Student: The target is a bacterial RNase H type-1 domain-containing protein.

Target sequence: MPPPKPVPPHHCSIHIDGSALPNPGPMSLGVLLQLPDGSRHTLSQNLHRSGCNNEAELRALMAALKLARDLGARSLTVRTDSQVLLEQLGPPTAKPARPIARLATLFEAARAQMQGFDELVLQWVPRHRNTEADALARMAHSAAALQP

Starting binder: QEEVASASEEVFEDEDGLKVEAELYYNEKGEIVEMNFFVPPGSKMKEPKDWIKFFKKILKEKGIKPLKNGKITAELVDFDPETVARVTVEKVQ

This is the structural model for those sequences.
Amino acid sequence: MPPPKPVPPHHCSIHIDGSALPNPGPMSLGVLLQLPDGSRHTLSQNLHRSGCNNEAELRALMAALKLARDLGARSLTVRTDSQVLLEQLGPPTAKPARPIARLATLFEAARAQMQGFDELVLQWVPRHRNTEADALARMAHSAAALQP
Amino acid sequence: QEEVASASEEVFEDEDGLKVEAELYYNEKGEIVEMNFFVPPGSKMKEPKDWIKFFKKILKEKGIKPLKNGKITAELVDFDPETVARVTVEKVQ
Repeated sequence: MPPPKPVPPHHCSIHIDGSALPNPGPMSLGVLLQLPDGSRHTLSQNLHRSGCNNEAELRALMAALKLARDLGARSLTVRTDSQVLLEQLGPPTAKPARPIARLATLFEAARAQMQGFDELVLQWVPRHRNTEADALARMAHSAAALQP
Repeated sequence: QEEVASASEEVFEDEDGLKVEAELYYNEKGEIVEMNFFVPPGSKMKEPKDWIKFFKKILKEKGIKPLKNGKITAELVDFDPETVARVTVEKVQ
């Protein structure tokens, strides 16, 4: 498998992860965002809604795009270990993915957010190269479990 | 607990022709370890055992291999307005 292309120097580098724990069940997300100047910004959030892993992944993307916009970023490389996000939102392929009807409204909203940037590259990465975002999501799950 | 290496989305039909969306989870060998069915309104499959039968039918029809020597269990999970039939295949230790 070829390595992912390097992040362009002017791009904001973003790693996302979302999960339901249990799956299905309560959803949380993690985001690690690095600006071109090297500064780091994170999200570790419980979503206070239940669903499945694919919804959590998509909501993690949407939260990351909001954070990027709030920070004034216009050029992004977003990395995910979700094959579903890449298939639904990534560059067109010879075999386009079938739309996921239950999430169609949410995917439409995510596509609208993505259109608001000058450049946005969505890349897949293996899970072992997404450990910080995974840890942030796990932290949110753990913090929610401690709330009576 | 078998580690998930990949996932996919599929749409199946039940015996009444209702479309059933599903999330499929595979281990690194490509064996199914979990399938989450989004229960459509009007489904006659009311109990976990119905979803185990449906799961097994899908495996046979699609030629999908479950986790070798795994125990198949199912549960219905409600999170208004949706119900998910979660079918898992776990190694017996």

Every structure here, and every verdict on binding, is computed rather than measured.

The first trial is Ala7Asn, on the binder's first strand, where alanine has no steady target contact. Could it give a tighter hold?

Tutor: Yes, a tighter hold is predicted. Asn7 hydrogen-bonds to target Asn54, which a methyl group cannot do, and that probably explains the gain. This variant becomes the reference, the best design so far, on which further substitutions are made.

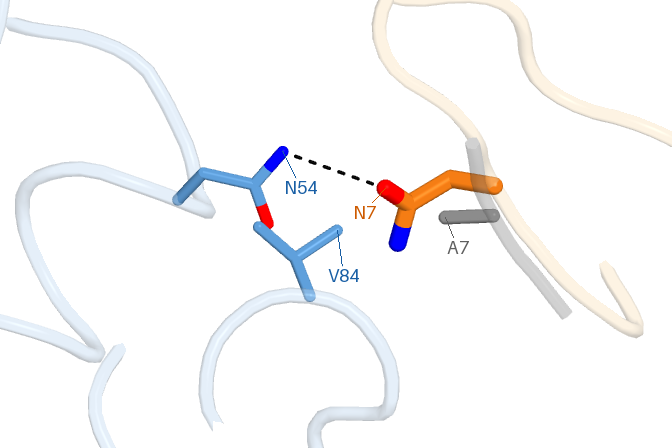
Ala7Asn beside target Asn54 and Val84, with the old side chain gray, the new one orange and target residues blue. These views use one predicted model apiece and draw its polar contacts as dashes; the description keeps to bonds found in a majority of the models.

Student: Binder Glu21, on strand two, touches target Ala101 and Arg102, forming a salt bridge with the arginine and a hydrogen bond to its backbone. I need something at least as good as the reference. Does Glu21Gln clear that bar?

Tutor: No, it is predicted to fall far short, with no reliable binding arrangement. Glutamine keeps the size but loses the charge, suggesting that the salt bridge matters.

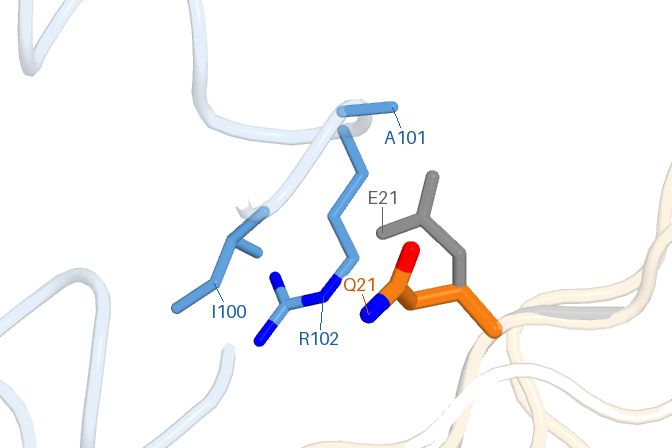
Glu21Gln with target Ile100, Ala101 and Arg102.

Student: Binder Phe38, on strand three, rests against target Cys52 and Arg102. Does Phe38Met reduce affinity?

Tutor: Yes, predicted affinity drops sharply, and the binder's placement becomes uncertain. A flexible chain may be a poor substitute for the ring's broad, rigid face.

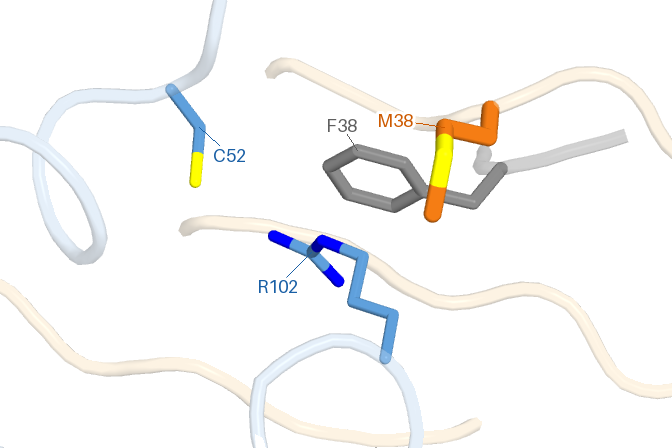
Phe38Met with target Cys52 and Arg102.

Student: On strand four, binder Phe79 lies against target Pro24, Ser50 and Gly51. Could Phe79Ile tighten the hold?

Tutor: Yes, the modelled hold is tighter. Isoleucine keeps those partners, while binder Val11 gains contact with target Arg98, and binder Glu21 with target Ile100. The smaller side chain may let the sheet settle more snugly. Ile79 joins the reference.

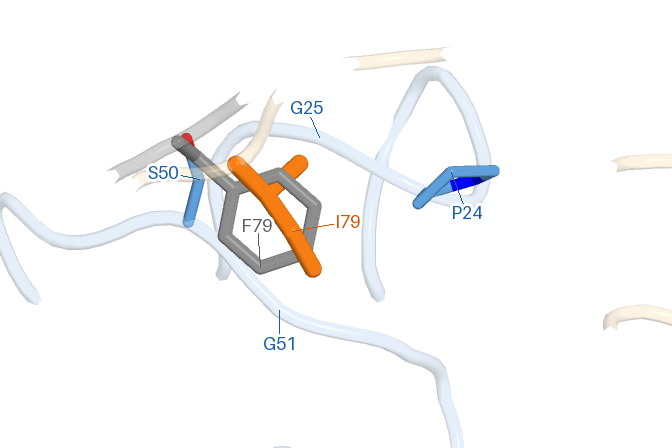
Phe79Ile with target Pro24, Gly25, Ser50 and Gly51.

Student: Phe38Ile/Val84Leu changes both the ring against target Cys52 and Arg102 and the binder's strand-five valine against target Pro24. Is it at least as good as the reference?

Tutor: No, it is predicted to be far worse, and no dependable complex emerges. Either substitution, or both, could be responsible.

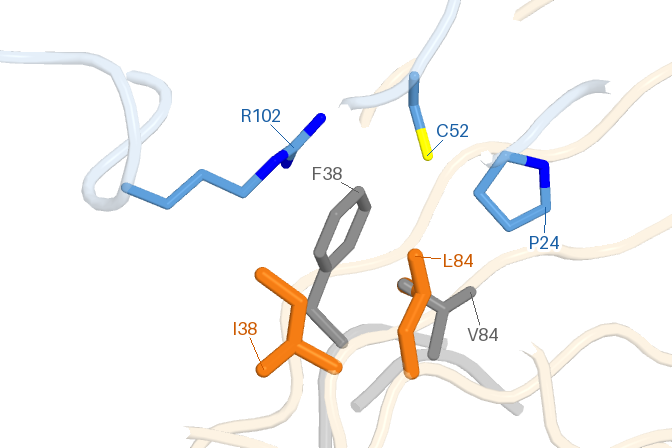
Phe38Ile/Val84Leu overlaid on the reference pose, with target Pro24, Cys52 and Arg102.

Student: Binder Asn36, on strand three, only grazes target Asn23, Pro24 and Cys52. Does Asn36Tyr lower affinity?

Tutor: Yes, computed affinity falls a long way. Yet tyrosine presses against target Asn23 and Pro24 and hydrogen-bonds to the Asn23 backbone, so the contacts don't explain the loss.

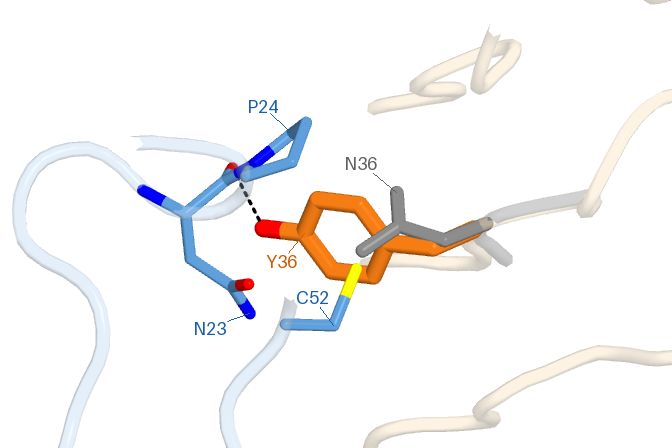
Asn36Tyr with target Asn23, Pro24 and Cys52.

Student: Could Val84Met, replacing the binder valine that meets target Pro24, strengthen the grip?

Tutor: No, the predicted grip is much looser, with no trustworthy placement. Methionine, like the leucine in the earlier pair, is larger than valine, so space may be limited here.

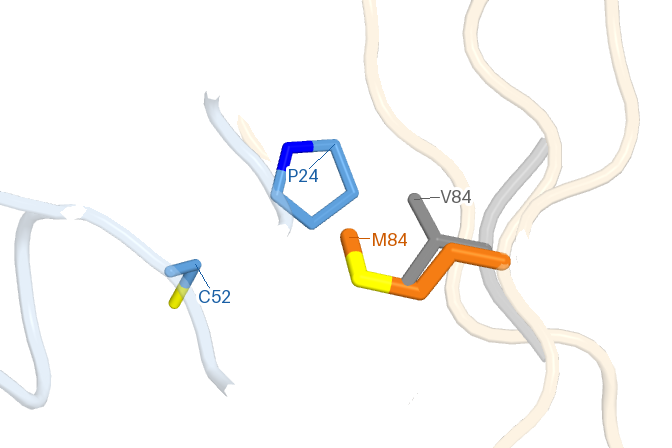
Binder Val84Met with target Pro24 and Cys52.

Student: Binder Glu21 now touches target Ile100, bonds to the backbones of Ala101 and Arg102, and pairs with that arginine's charge. Does Glu21Tyr measure up to the reference?

Tutor: No, it falls far below in the predictions, and its contacts can't be reliably assigned. Both neutral replacements fare badly, which points to a need for the carboxylate.

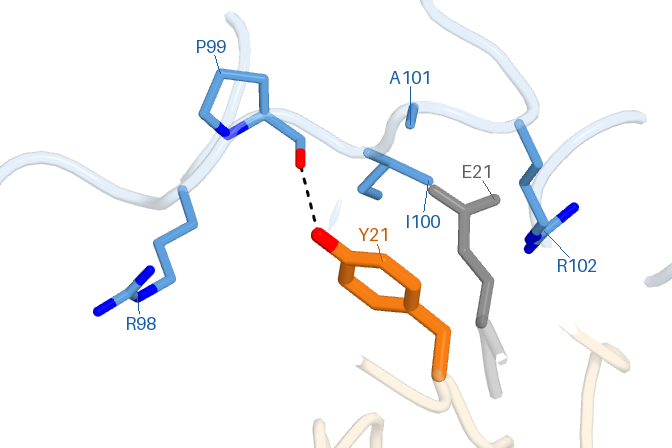
Glu21Tyr with target Arg98 through Arg102.

Student: With Ile79 in place, does Phe38Met, removing the ring beside target Cys52 and Arg102, weaken binding?

Tutor: Yes, predicted binding is again far weaker, without a well-defined complex. The gain at position 79 apparently cannot compensate.

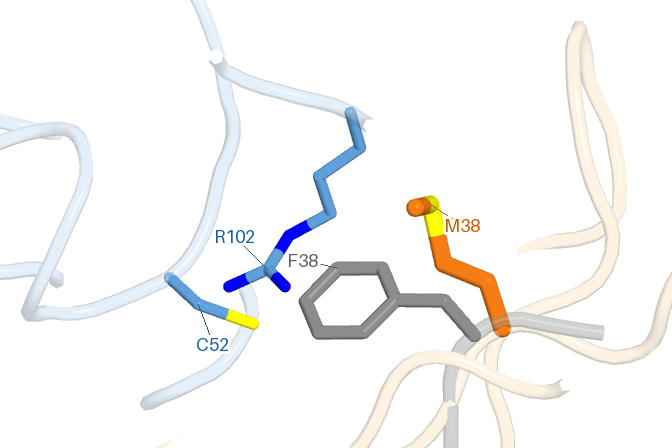
Phe38Met overlaid on the reference pose, with target Cys52 and Arg102.

Student: Could Phe38Val, facing those same target residues, hold more tightly?

Tutor: No, a far looser hold is expected, and the binding geometry is unresolved. Every replacement tried here is hydrophobic, so greasiness alone seems insufficient without the ring's size and shape.

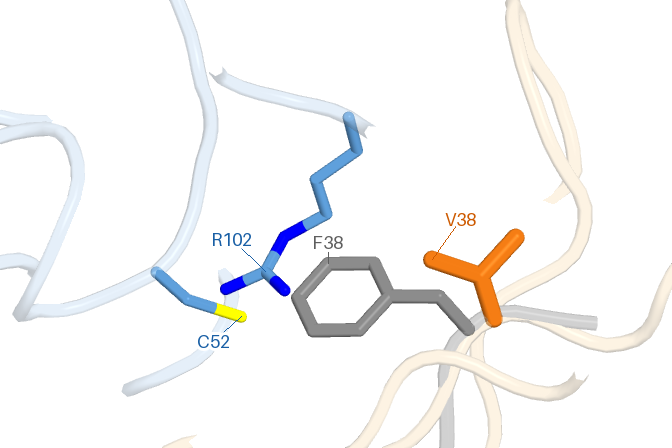
Phe38Val overlaid on the reference pose, with target Cys52 and Arg102.

Student: Binder Val77, on strand four, sits against target Pro24. Does Val77Leu clear the bar set by the reference?

Tutor: No, it is predicted to miss by a wide margin. Leucine still meets Pro24, but binder Glu21 loses contact with target Ile100. Extra bulk may shift how the sheet sits.

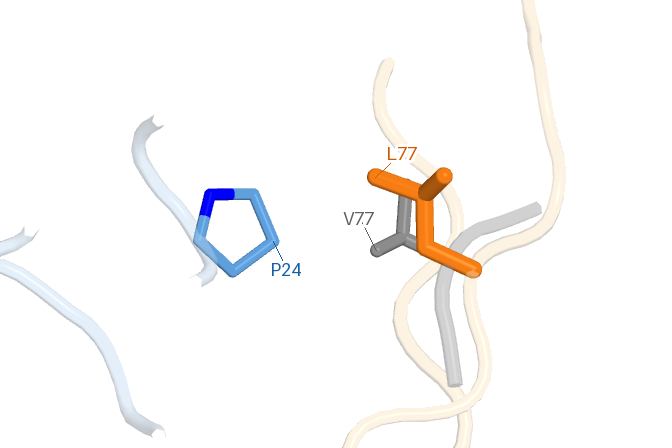
Val77Leu with target Pro24.

Student: Binder Ala5, on strand one, just brushes target Arg127. Does Ala5Asp reduce affinity?

Tutor: Yes, it reduces predicted affinity. Aspartate also only brushes Arg127, forming no salt bridge. Meanwhile binder Glu21 loses its contact with target Ile100 and its salt bridge to Arg102, which may account for the decline.

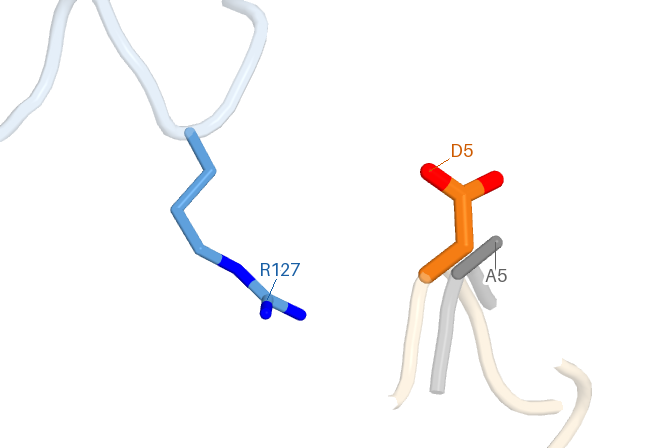
Ala5Asp with target Arg127.

Student: Binder Glu9, on strand one, hydrogen-bonds to target Asn54, touches target Val84 and Ile100, and forms a salt bridge with Arg102. Binder Glu34, on strand three, skims target Asn23. Could Glu9Asp/Glu34Gln tighten the hold?

Tutor: Yes, the computed hold is tighter, and both enter the reference. Asp9 keeps those partners except target Val84, and adds a salt bridge and, through its own backbone, a hydrogen bond to target Arg98. Gln34 hydrogen-bonds to the target's Asn23 backbone.

Nearby, binder Asn36 now bonds to target Asn23 and touches Cys52. Binder Tyr25 trades a hydrogen bond to target Asn53 for packing, and binder Glu21 loses target Ile100. The shorter acid may fit better between the arginines, and the amide can donate a hydrogen bond that glutamate cannot, but neither substitution can be credited alone.

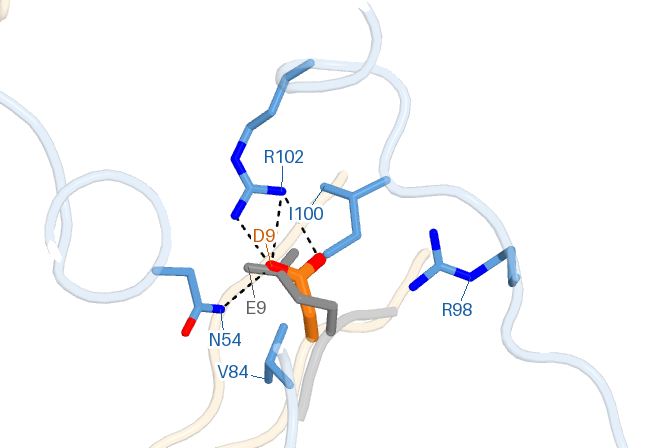
Glu9Asp with target Asn54, Val84, Arg98, Ile100 and Arg102.

Student: Binder Val4, in a loop, hydrogen-bonds through its backbone to target Arg127, which Ala5 scarcely reaches. Does Val4Leu/Ala5Tyr at least equal the reference?

Tutor: No, it is predicted to fall short. Leu4 keeps the backbone bond and Tyr5 makes only glancing contact with Arg127, leaving the drop unexplained.

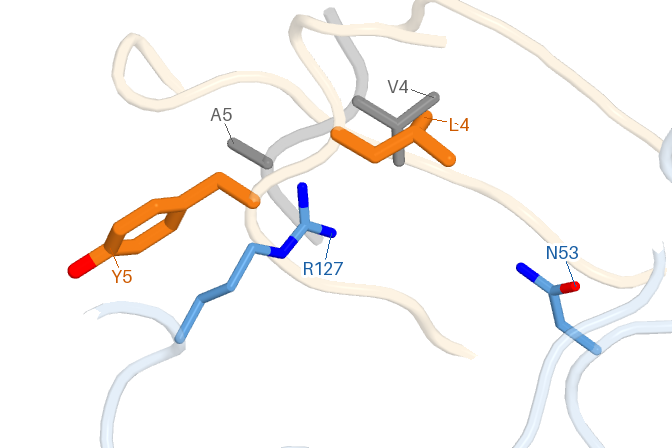
Val4Leu/Ala5Tyr with target Asn53 and Arg127.

Student: In the current reference, binder Asn7 has only faint contact with target Asn54 and Val84. Does Asn7Ile cost affinity?

Tutor: Yes, modelled affinity declines. Isoleucine grazes target Asn53, Asn54, Val84 and Arg127 without settling against any. Asparagine outranks both alanine and isoleucine, so these largely polar surroundings may prefer an amide.

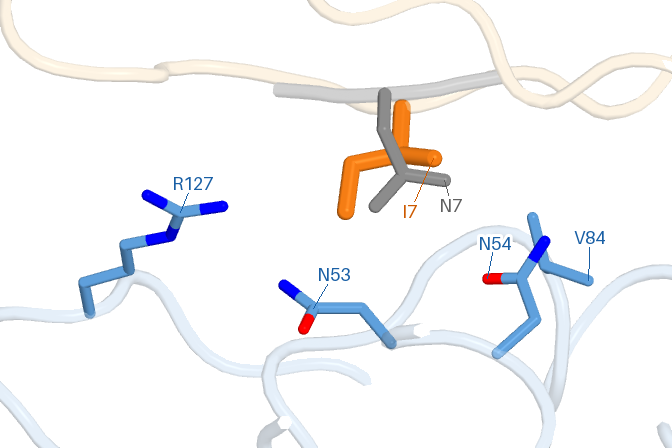
Asn7Ile with target Asn53, Asn54, Val84 and Arg127.

Student: Binder Gln34 hydrogen-bonds to the backbone of target Asn23. Could Gln34His give a firmer hold?

Tutor: No, the predicted hold stays similar. Histidine keeps the bond and also leans on Asn23, so either side chain seems able to do the job. The reference retains Gln34.

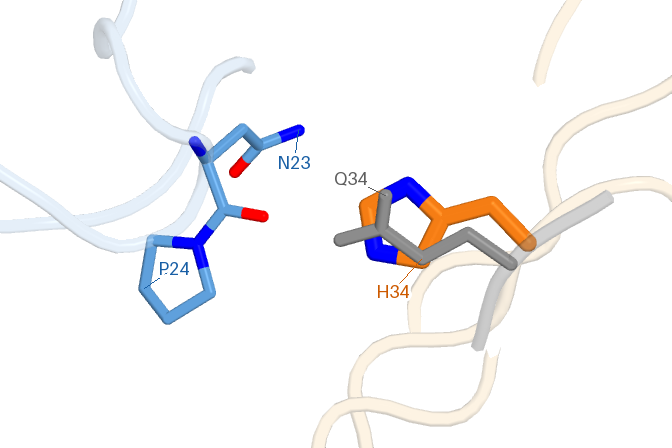
Gln34His with target Asn23 and Pro24.

Student: Which design ranks best overall?

Tutor: The one carrying Ala7Asn/Glu9Asp/Glu34Gln/Phe79Ile. It is predicted to bind far better than the starting design, and its interface is modelled with confidence.

Its sequence: QEEVASNSDEVFEDEDGLKVEAELYYNEKGEIVQMNFFVPPGSKMKEPKDWIKFFKKILKEKGIKPLKNGKITAELVDIDPETVARVTVEKVQ

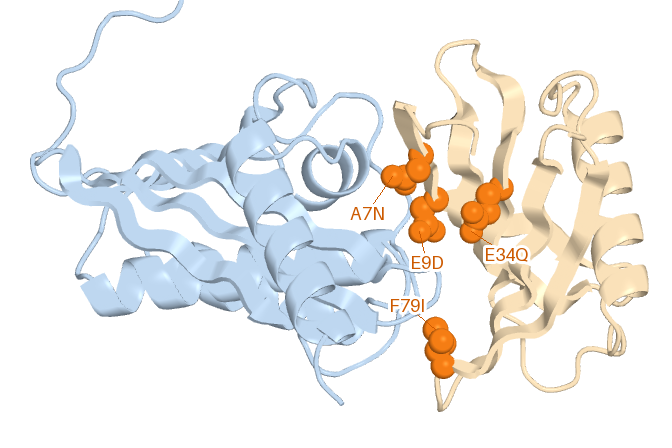
The whole final complex, with the target pale blue, the binder pale orange and side chains that differ from the start as orange spheres.

Student: What does this target want from a binder?

Tutor: The predictions favor a sheet that offers acids to the target's arginine-bearing loop. Binder Asp9, Glu21 and Glu23 all pair with target Arg102, and Asp9 also reaches Arg98. Beside them, the ring of binder Phe38 covers target Cys52 and Arg102.

Around target Pro24, they favor compact, branched hydrophobic side chains: binder Val77, Ile79 and Val84. Target Asn23 takes hydrogen bonds from binder Tyr25, Asn36, Arg86 and either glutamine or histidine at 34. At the edge, asparagine is preferred at binder position 7, while binder Glu3 and the Val4 backbone engage target Arg127.

They argue against neutralizing binder Glu21, replacing the Phe38 ring with an aliphatic chain, or adding bulk at 36, 77 or 84. Aspartate at 5 and the larger pair at 4 and 5 are also disfavored.